Designing an antibody Fv against a coral PARP domain

The target is a PARP catalytic domain-containing protein from Scleractinia.

Target sequence: MKGGHQYHRPYGWNRIALKVVRKFGYNEWLGPNGIRTEGAPNEWAVSYHGTAIENADKIIKEGYKPGPRAAYGKGIYSSPNIEMVENHYAQQFDHKGKRYLIAFQNRVNPDRIKIISAEKTGVGADYWLTQKGEIRPYGVLIKEVK

Starting Fv, numbered sequentially along each chain: VH: QVQLQESGPGLVKPSETLSLTCTVSGGSISNSNYFWGWIRQPPGKGLEWIGSIYYKGATSYNPSLKSRVTISVDTSKNQFSLKMNSMTAADTAVYYCARLRLVAEDPDPFLLIQYFDYWGQGTLVTVSS VL: QSALTQPPSVSGAPGQRVAISCTGSSANIGDGNFVHWYQQLPRTAPKLLIYGNDKRPSGVPDRFSGSQSGTSASLVITGLQPEDEADYFCQSDDYTEGRKVFGTGTKVTVL

Predicted complex (target, then binder):
Amino acid sequence: MKGGHQYHRPYGWNRIALKVVRKFGYNEWLGPNGIRTEGAPNEWAVSYHGTAIENADKIIKEGYKPGPRAAYGKGIYSSPNIEMVENHYAQQFDHKGKRYLIAFQNRVNPDRIKIISAEKTGVGADYWLTQKGEIRPYGVLIKEVK
Amino acid sequence: QVQLQESGPGLVKPSETLSLTCTVSGGSISNSNYFWGWIRQPPGKGLEWIGSIYYKGATSYNPSLKSRVTISVDTSKNQFSLKMNSMTAADTAVYYCARLRLVAEDPDPFLLIQYFDYWGQGTLVTVSS
Amino acid sequence: QSALTQPPSVSGAPGQRVAISCTGSSANIGDGNFVHWYQQLPRTAPKLLIYGNDKRPSGVPDRFSGSQSGTSASLVITGLQPEDEADYFCQSDDYTEGRKVFGTGTKVTVL
């Protein structure tokens, strides 16, 4: 449990802390250590966000932005369910002859989450809708596709 | 190609439980890209979604029917099933099973396109004394 | 309940253009929801015709097209053919209720 919500371990993924990602040229909005910085609460919940590799760099440099779709309201969508993110949102990319998936592991202010239940989403997982500043990427997940 | 086939009784007495099975062939039910749905069509009426199931067991139900519907899956038989309690004459309909496909339109938008891409042929269920 | 309204019928001669409207609300069309269309030939199961507002699956002729604007969607059939005589249903998700909803259906008659 993290921040009062079930923590879904990202089984089968390798996590790269964002301080390591910062060493590869990512911007300072993630903080000097690449971990939750500037007083992010210790009790923040964990969510995941999948994307294509070309969008991952933009998220690291500029942070999350609300997407163009707003069916359940404007904001930043993520899910606590890593399997749903892996299956539907994390796209494959090639690196040195191997295929990989990339996803973000986030900390989310539990007091500012709009939860759309799995029953309403119809995709077997909750959606978490938050505003900018209430969700922070703090780890990058890499998984080889075998 | 994937094919879906409904099976079960064509006649059900009032107050009894309907039990239908959909057998999937030409593909595996154990696929993360798909949910498996039941839809019905009463005589002279349109289509009504009953509910859907993921092969790992997650379900979503039509709120108007939820109190009397159970959908289940048996991956070892490549099948999923519908049970509907307390049948009445108003439940007389053709019952379809269908595959619900989930597709991301753009990797950044979180919402998925969800649509029924393959349907079974349907089975008429009549509720009569 | 059906929250998507379609005209009960439309008709046209072979070669003509017909259009079928699907009228909903912000809860089911427009605000990030997608509209899909199914063709149901007499005494057969529905068949996917259009998904994601305007996308044609493989094998569907390009004379079928879909569009969405505001809280409405439209299916257009150009070059109407006798085999297009069928019922047509739109479908979307109602995110307020958490349910999938179908339109009331439109019968296309080819004269």
């Amino acid at each position: 449990m993290k921040g009062g919500h079930q923590y879904h371990r990202p089984y089968g993924w390798n996590r790269i802390a964002l301080k390591v990602v910062r060493k590869f040229g990512y911007n300072e909005w993630l903080g000097p250590n690449g971990i939750r910085t500037e007083g992010a609460p210790n009790e923040w919940a964990v969510s995941y966000h999948g994307t294509a590799i070309e969008n991952a760099d933009k998220i690291i440099k500029e942070g999350y932005k609300p997407g163009p779709r707003a069916a359940y309201g404007k904001g930043i969508y993520s899910s606590p369910n890593i399997e749903m993110v892996e299956n539907h949102y994390a796209q494959q990319f090639d690196h040195k002859g191997k295929r990989y998936l990339i996803a973000f592991q986030n900390r989310v202010n539990p007091d500012r989450i709009k939860i759309i239940s799995a029953e309403k989403t119809g995709v077997g997982a909750d959606y978490w809708l938050t505003q900018k500043g209430e969700i922070r990427p703090y780890g990058v997940l890499i998984k080889e596709v075998k | 190609q994937v094919q879906l086939q409904e099976s079960g009784p064509g006649l059900v007495k009032p107050s009894e439980t309907l039990s239908l099975t959909c057998t999937v062939s030409g593909g595996s039910i154990s696929n993360s890209n798909y949910f498996w749905g039941w839809i019905r069509q009463p005589p002279g009426k349109g289509l009504e979604w009953i509910g859907s199931i993921y092969y790992k067991g997650a379900t979503s139900y039509n709120p108007s029917l939820k109190s009397r519907v159970t959908i289940s899956v048996d991956t070892s038989k490549n099948q999923f099933s519908l049970k509907m309690n307390s049948m009445t004459a108003a439940d007389t309909a053709v019952y379809y099973c269908a595959r619900l496909r989930l597709v991301a339109e753009d990797p950044d938008p979180f919402l998925l396109i969800q649509y029924f891409d393959y349907w079974g042929q349907g089975t008429l269920v009549t509720v009569s004394s | 309940q059906s929250a998507l309204t379609q005209p009960p019928s439309v008709s046209g001669a072979p070669g003509q253009r017909v259009a079928i409207s699907c009228t909903g609300s912000s809860a089911n069309i427009g605000d990030g929801n997608f509209v899909h269309w199914y063709q149901q030939l007499p005494r057969t199961a529905p068949k996917l015709l259009i998904y994601g507002n305007d996308k044609r699956p493989s094998g569907v002729p390009d004379r079928f097209s879909g569009s969405q604007s505001g809280t409405s969607a439209s299916l257009v059939i150009t070059g109407l053919q006798p085999e297009d005589e069928a019922d047509y249903f739109c479908q979307s998700d109602d995110y307020t209720e958490g349910r999938k909803v179908f339109g009331t259906g439109t019968k296309v008659t080819v004269l």

All structures and outcomes here come from comparing computed models, not from measurements.

1. Problem: Heavy-chain D108, in CDR-H3, hydrogen-bonds to target T51. Does D108->L make the binder stick better? Solution: Yes, predicted binding improves, and this becomes the running best. L108 rests against target P68, suggesting that a nonpolar contact suits this spot better than a carboxylate, which is costly to strip of water.

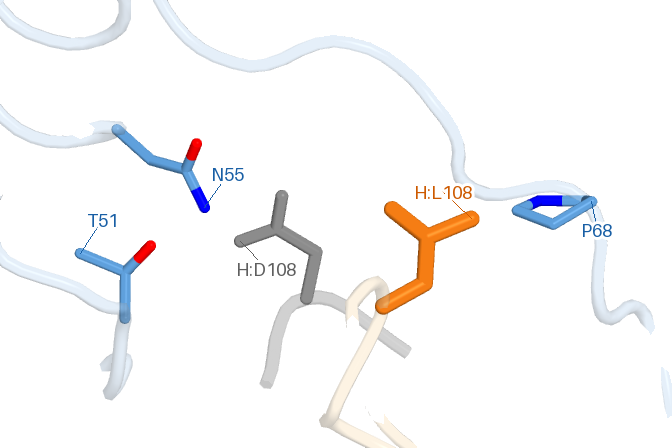
Heavy-chain D108->L with target T51, N55 and P68, the old side chain in gray, the new in orange and the target residues in blue. Dashes in these pictures mark polar contacts in a single prediction; a bond that most other predictions lack is treated as absent in the text.

2. Problem: Heavy-chain F35 touches target G122 and V123, heavy-chain F110 meets target Y77, S78, Y89 and Y127, and heavy-chain L112 lies against target H88, Y89 and V123. Is binding better or worse with F35->L, F110->Q and L112->V? Solution: Far worse, by prediction. No reliable binding arrangement emerges. Lost hydrophobic surface is a plausible cause, though no single substitution can be blamed.

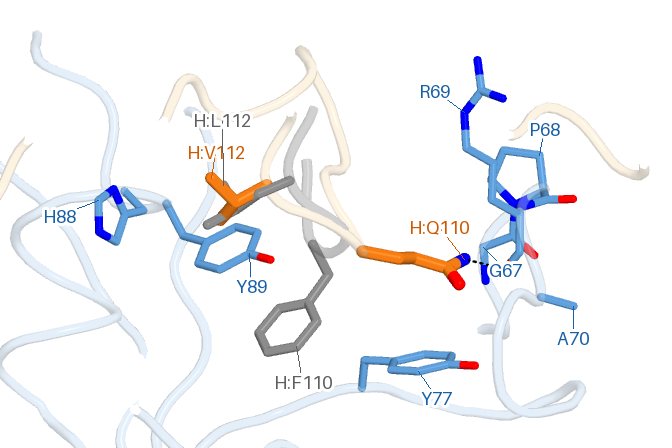
Heavy-chain F110->Q and L112->V, with target residues including R69, Y77, H88 and Y89.

3. Problem: Light-chain G32, in CDR-L1, grazes target R69. Predict the direction in which G32->Y shifts affinity. Solution: Downward; predicted affinity drops. The tyrosine covers target R69, A70 and A71, but heavy-chain S32 and Q114 lose hydrogen bonds to target H88 and T121, respectively. The added bulk may nudge the rest of the interface out of place.

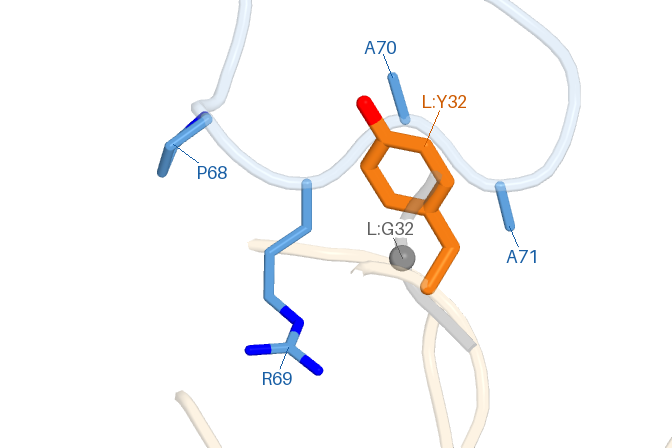
Light-chain G32->Y beside target P68, R69, A70 and A71.

4. Problem: Heavy-chain F35 and L112 both touch target V123, while light-chain Y95 rests on target A71 and Y72. Do F35->W, L112->S and Y95->F help? Solution: No, predicted binding is far worse. The complex cannot be modelled with confidence, so crowding by tryptophan and loss of the leucine's packing are only possibilities.

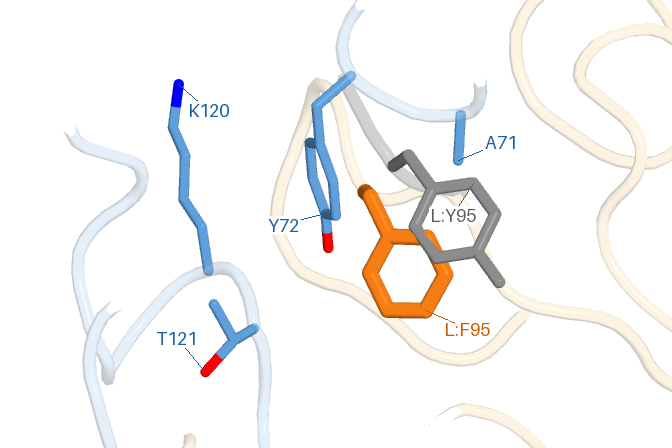
Light-chain Y95->F, laid onto the earlier design's pose, with target A71, Y72, K120 and T121.

5. Problem: Heavy-chain L102, in CDR-H3, sits against target H88 and V123. Does binding get better or worse with L102->F? Solution: Much worse, the prediction says. The binder finds no convincing placement. Perhaps the rigid ring does not fit the loop as it stands, but there are no contacts to confirm this.

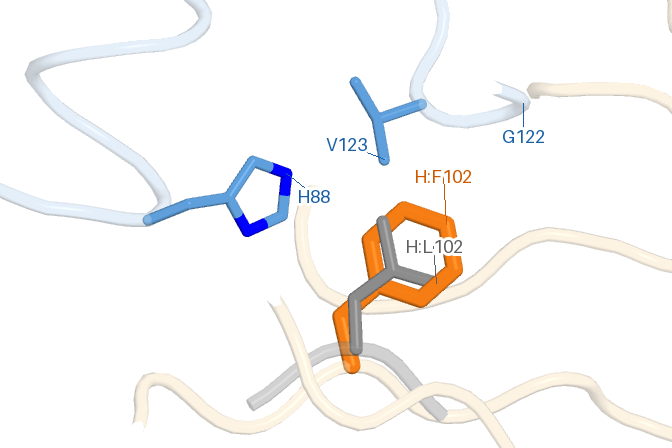
Heavy-chain L102->F near target H88, G122 and V123.

6. Problem: Heavy-chain S60 brushes target E119 and G122, heavy-chain A104 brushes target H88 and Y89, and heavy-chain F110 nestles among target Y77, S78 and Y127. Which way do S60->G, A104->P and F110->V shift affinity? Solution: Downward; computed affinity falls. G60 makes no lasting contact and P104 only grazes target H88. V110 keeps target Y77 and its backbone hydrogen bond to target Y89, but loses S78 and Y127. An underfilled pocket may contribute, though this round does not isolate it.

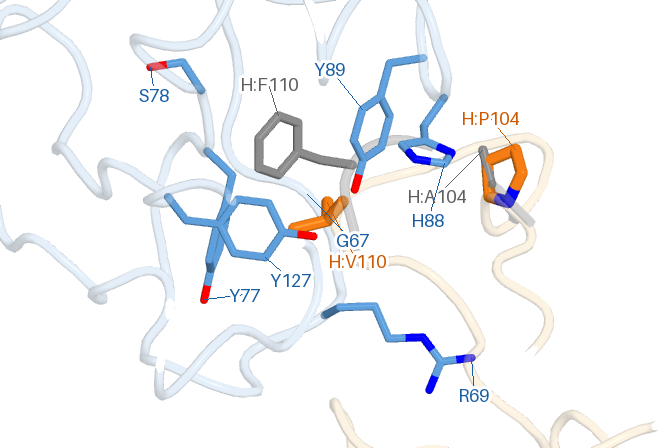
Heavy-chain F110->V and A104->P, with target residues including Y77, S78, H88, Y89 and Y127.

7. Problem: Heavy-chain F35, in CDR-H1, covers target G122 and V123. Does F35->E strengthen binding? Solution: No, binding is predicted to be far weaker. No dependable complex forms in the model, probably because a charged group is a poor replacement for a ring on this nonpolar patch.

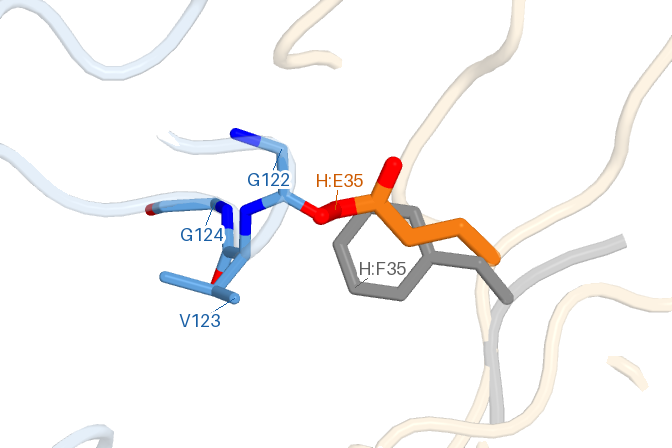
Heavy-chain F35->E beside target G122, V123 and G124.

8. Problem: Light-chain Y95, in CDR-L3, leans on target A71 and Y72. Is Y95->F alone better or worse? Solution: Most likely neither; predicted binding is about the same, and the running best stands. Phenylalanine keeps the same contacts, so the hydroxyl appears dispensable. This points to the heavy-chain substitutions as the trouble in round 4.

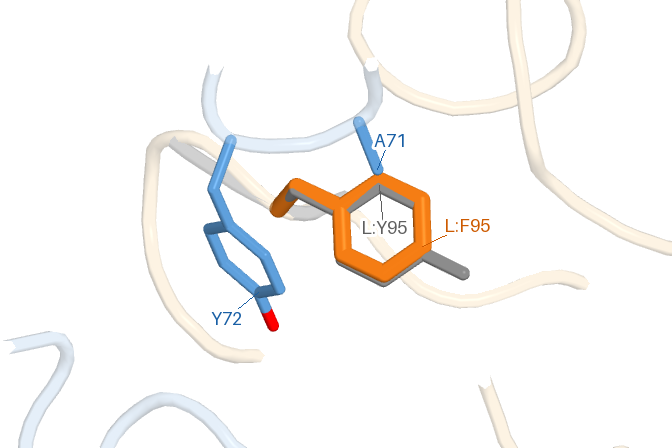
Light-chain Y95->F with target A71 and Y72.

9. Problem: Heavy-chain S32 contacts target N87 and H88, heavy-chain L102 touches target H88 and V123, and heavy-chain P109 touches target Y89. Predict how S32->R, L102->F and P109->Y shift affinity. Solution: Upward; predicted affinity rises, and all three join the running best. R32 forms a salt bridge with target E86 and hydrogen-bonds to N87, although the target's like-charged K143 is close. F102 keeps the leucine's partners, Y109 lies along target P66, G67 and P68, and heavy-chain Y54 hydrogen-bonds to target E83 and N87. Credit cannot be divided, but the companions apparently let the binder accommodate the ring that fares badly in round 5.

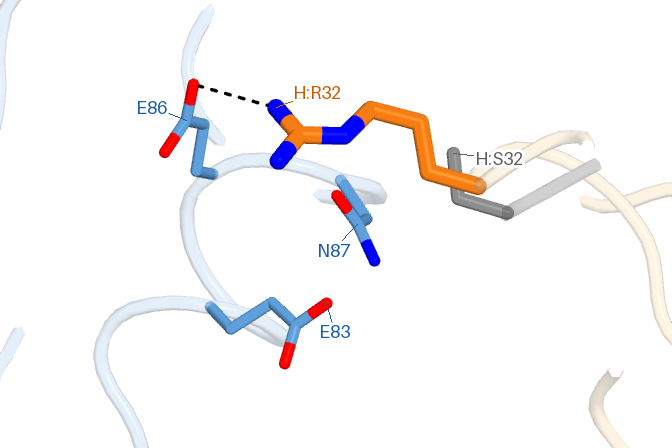
Heavy-chain S32->R with target E83, E86 and N87.

10. Problem: Heavy-chain R32, in CDR-H1, engages target E86 and N87. Does R32->W tighten binding? Solution: No, modelled binding worsens. Tryptophan lies against target N87 and H88 without the arginine's polar bonds, and heavy-chain Y54 loses its hydrogen bonds to target E83 and N87. The broad ring probably disturbs this neighboring network.

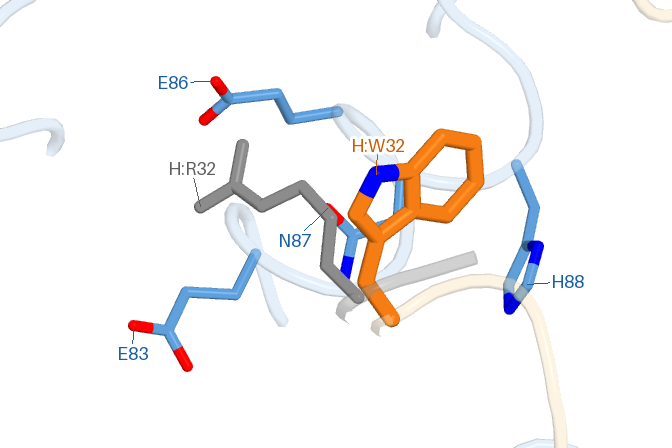
Heavy-chain R32->W with target E83, E86, N87 and H88.

11. Problem: Heavy-chain F110, in CDR-H3, is now surrounded by target H49, Y77, S78, Y89 and Y127. Is binding better or worse with F110->V alone? Solution: Far worse, as computed. The binder has no trustworthy placement, suggesting that a small branched side chain cannot fill this aromatic pocket, consistent with round 6.

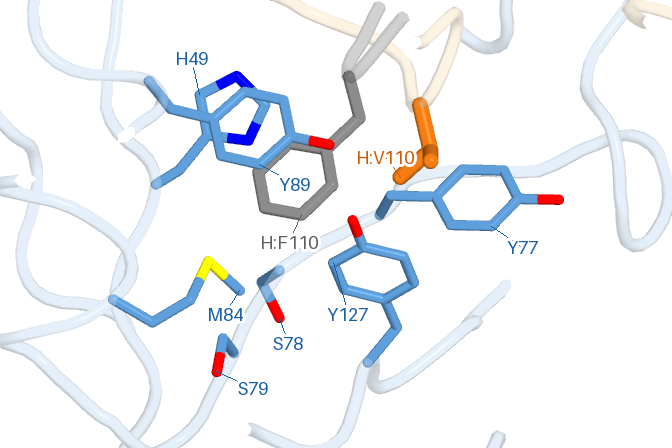
Heavy-chain F110->V among target residues including H49, Y77, S78, Y89 and Y127.

12. Problem: Heavy-chain P107 contacts target H49, T51, Y89 and Q91, heavy-chain L112 touches target H88 and Y89, and light-chain G98 skims target E119 and K120. Which way do P107->L, L112->A and G98->I move affinity? Solution: Sharply downward, by prediction. L107 holds no stable contact and A112 scarcely reaches target Y89. I98 settles against target K120, which apparently cannot make up for the packing lost by CDR-H3.

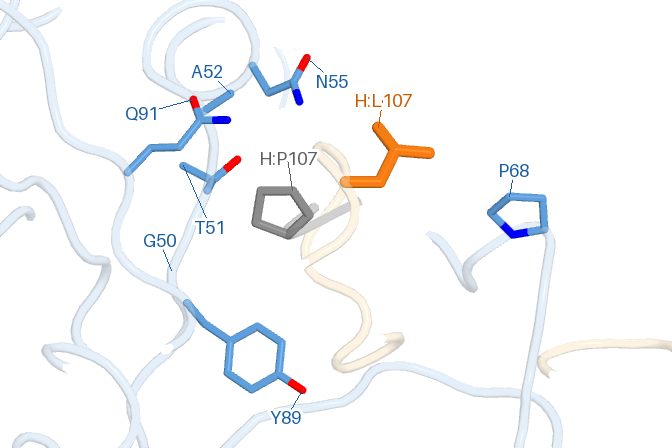
Heavy-chain P107->L, with target residues including T51, Y89 and Q91.

13. Problem: Heavy-chain Y54, in CDR-H2, hydrogen-bonds to target E83 and N87. Does Y54->F improve binding? Solution: No, predicted binding is much worse. The ring lies against target N87 and H88, but the hydrogen bonds are gone, as is the salt bridge from heavy-chain R32 to target E86. Unlike the hydroxyl removed in round 8, this one seems to anchor the binder to a polar helix.

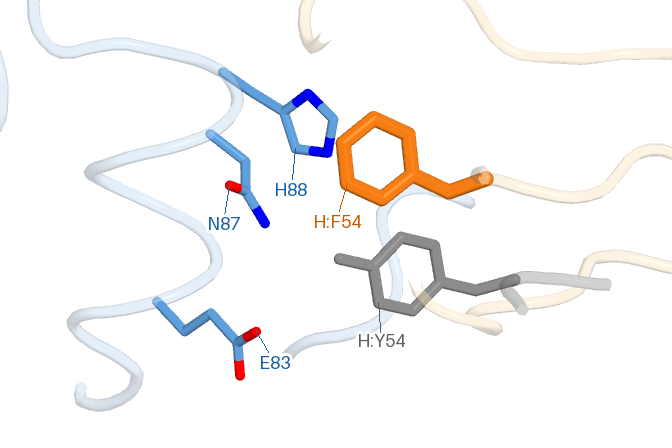
Heavy-chain Y54->F with target E83, N87 and H88.

14. Problem: Heavy-chain L112 touches target H88 and Y89, light-chain D31 bonds backbone to backbone with target A70 and A71, and light-chain Y95 contacts target A71 and Y72. Is the variant with L112->I, D31->Y and Y95->H better or worse? Solution: Far worse in predicted binding. I112 loses target H88, Y31 keeps the backbone bonds, and H95 hydrogen-bonds to target Y72 instead of the A71 backbone. The cause is unresolved, although replacing L112 is common to rounds 2, 4 and 12 as well.

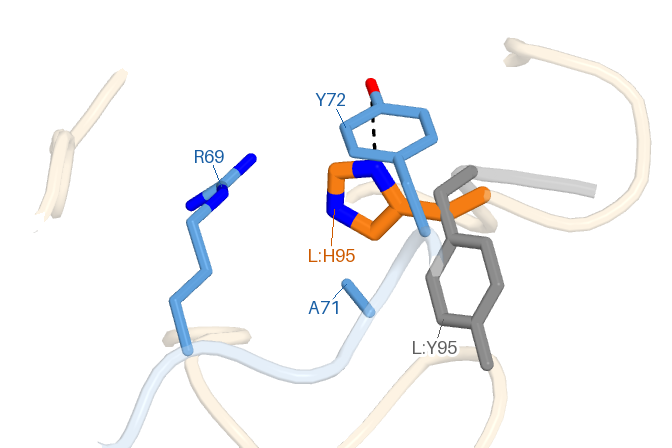
Light-chain Y95->H with target R69, A71 and Y72.

15. Problem: Heavy-chain R32 pairs with target E86 and hydrogen-bonds to target N87. Predict how R32->T shifts affinity. Solution: In neither direction; expected affinity is roughly unchanged, and the running best keeps R32. Threonine simply rests on target N87. The salt bridge therefore seems worth little overall, perhaps offset by repulsion from target K143, and bulk becomes the likelier explanation for round 10.

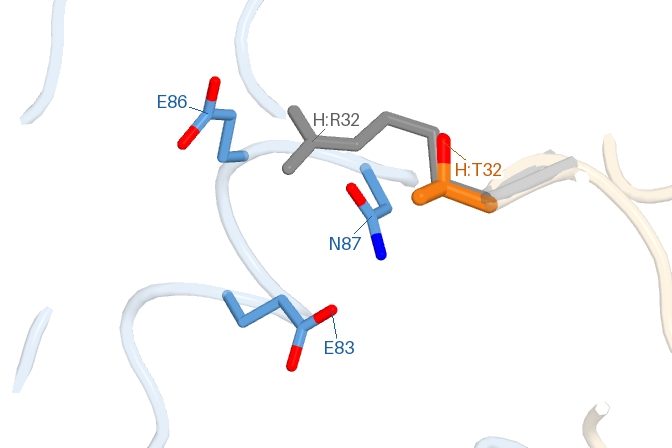
Heavy-chain R32->T with target E83, E86 and N87.

16. Problem: Light-chain Y95 lies against target A71 and Y72 and hydrogen-bonds to the A71 backbone. Does Y95->S make the binder stick better? Solution: Yes, predicted binding improves, giving a new running best. Serine preserves those contacts, heavy-chain E105 regains a salt bridge with target R69 lost in round 9, and the backbone of light-chain T96 hydrogen-bonds to target K120. The smaller side chain may let the loops settle closer.

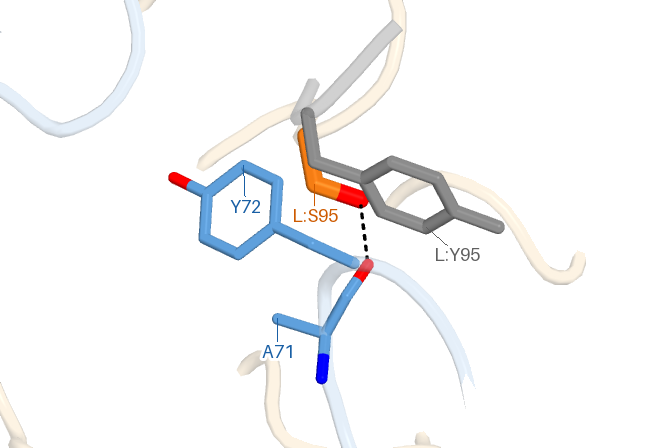
Light-chain Y95->S with target A71 and Y72.

The overall best design carries heavy-chain S32->R, L102->F, D108->L and P109->Y with light-chain Y95->S. Its interface is confidently modelled, and it is predicted to bind far better than the starting Fv.

Final sequence: VH: QVQLQESGPGLVKPSETLSLTCTVSGGSISNRNYFWGWIRQPPGKGLEWIGSIYYKGATSYNPSLKSRVTISVDTSKNQFSLKMNSMTAADTAVYYCARLRFVAEDPLYFLLIQYFDYWGQGTLVTVSS VL: QSALTQPPSVSGAPGQRVAISCTGSSANIGDGNFVHWYQQLPRTAPKLLIYGNDKRPSGVPDRFSGSQSGTSASLVITGLQPEDEADYFCQSDDSTEGRKVFGTGTKVTVL

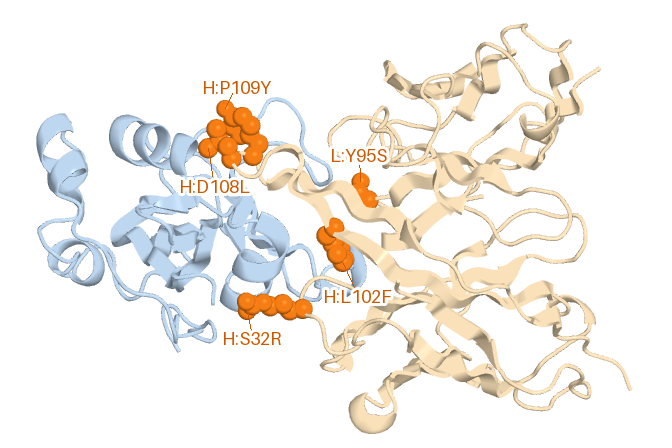
The whole final complex, with the target pale blue, the binder pale orange and the side chains that differ from the start as orange spheres.

The predictions favor a hydrophobic CDR-H3, with an aromatic ring at heavy-chain 110 among target Y77, Y89 and Y127, and leucine over aspartate at heavy-chain 108, which ends up against target N55 and I59. They also favor heavy-chain F35 beside target V123, and the hydroxyl of heavy-chain Y54 facing target E83 and N87. Support for heavy-chain F102, P107, Y109 and L112 comes only from combined substitutions. Light-chain 95 does best with a small serine, while heavy-chain 32 accepts arginine or threonine.

The predictions disfavor shrinking heavy-chain F110, putting a negative charge at heavy-chain 35, removing the hydroxyl of heavy-chain Y54, placing a bulky ring at position 32 of either binder chain, and introducing heavy-chain L102->F on its own.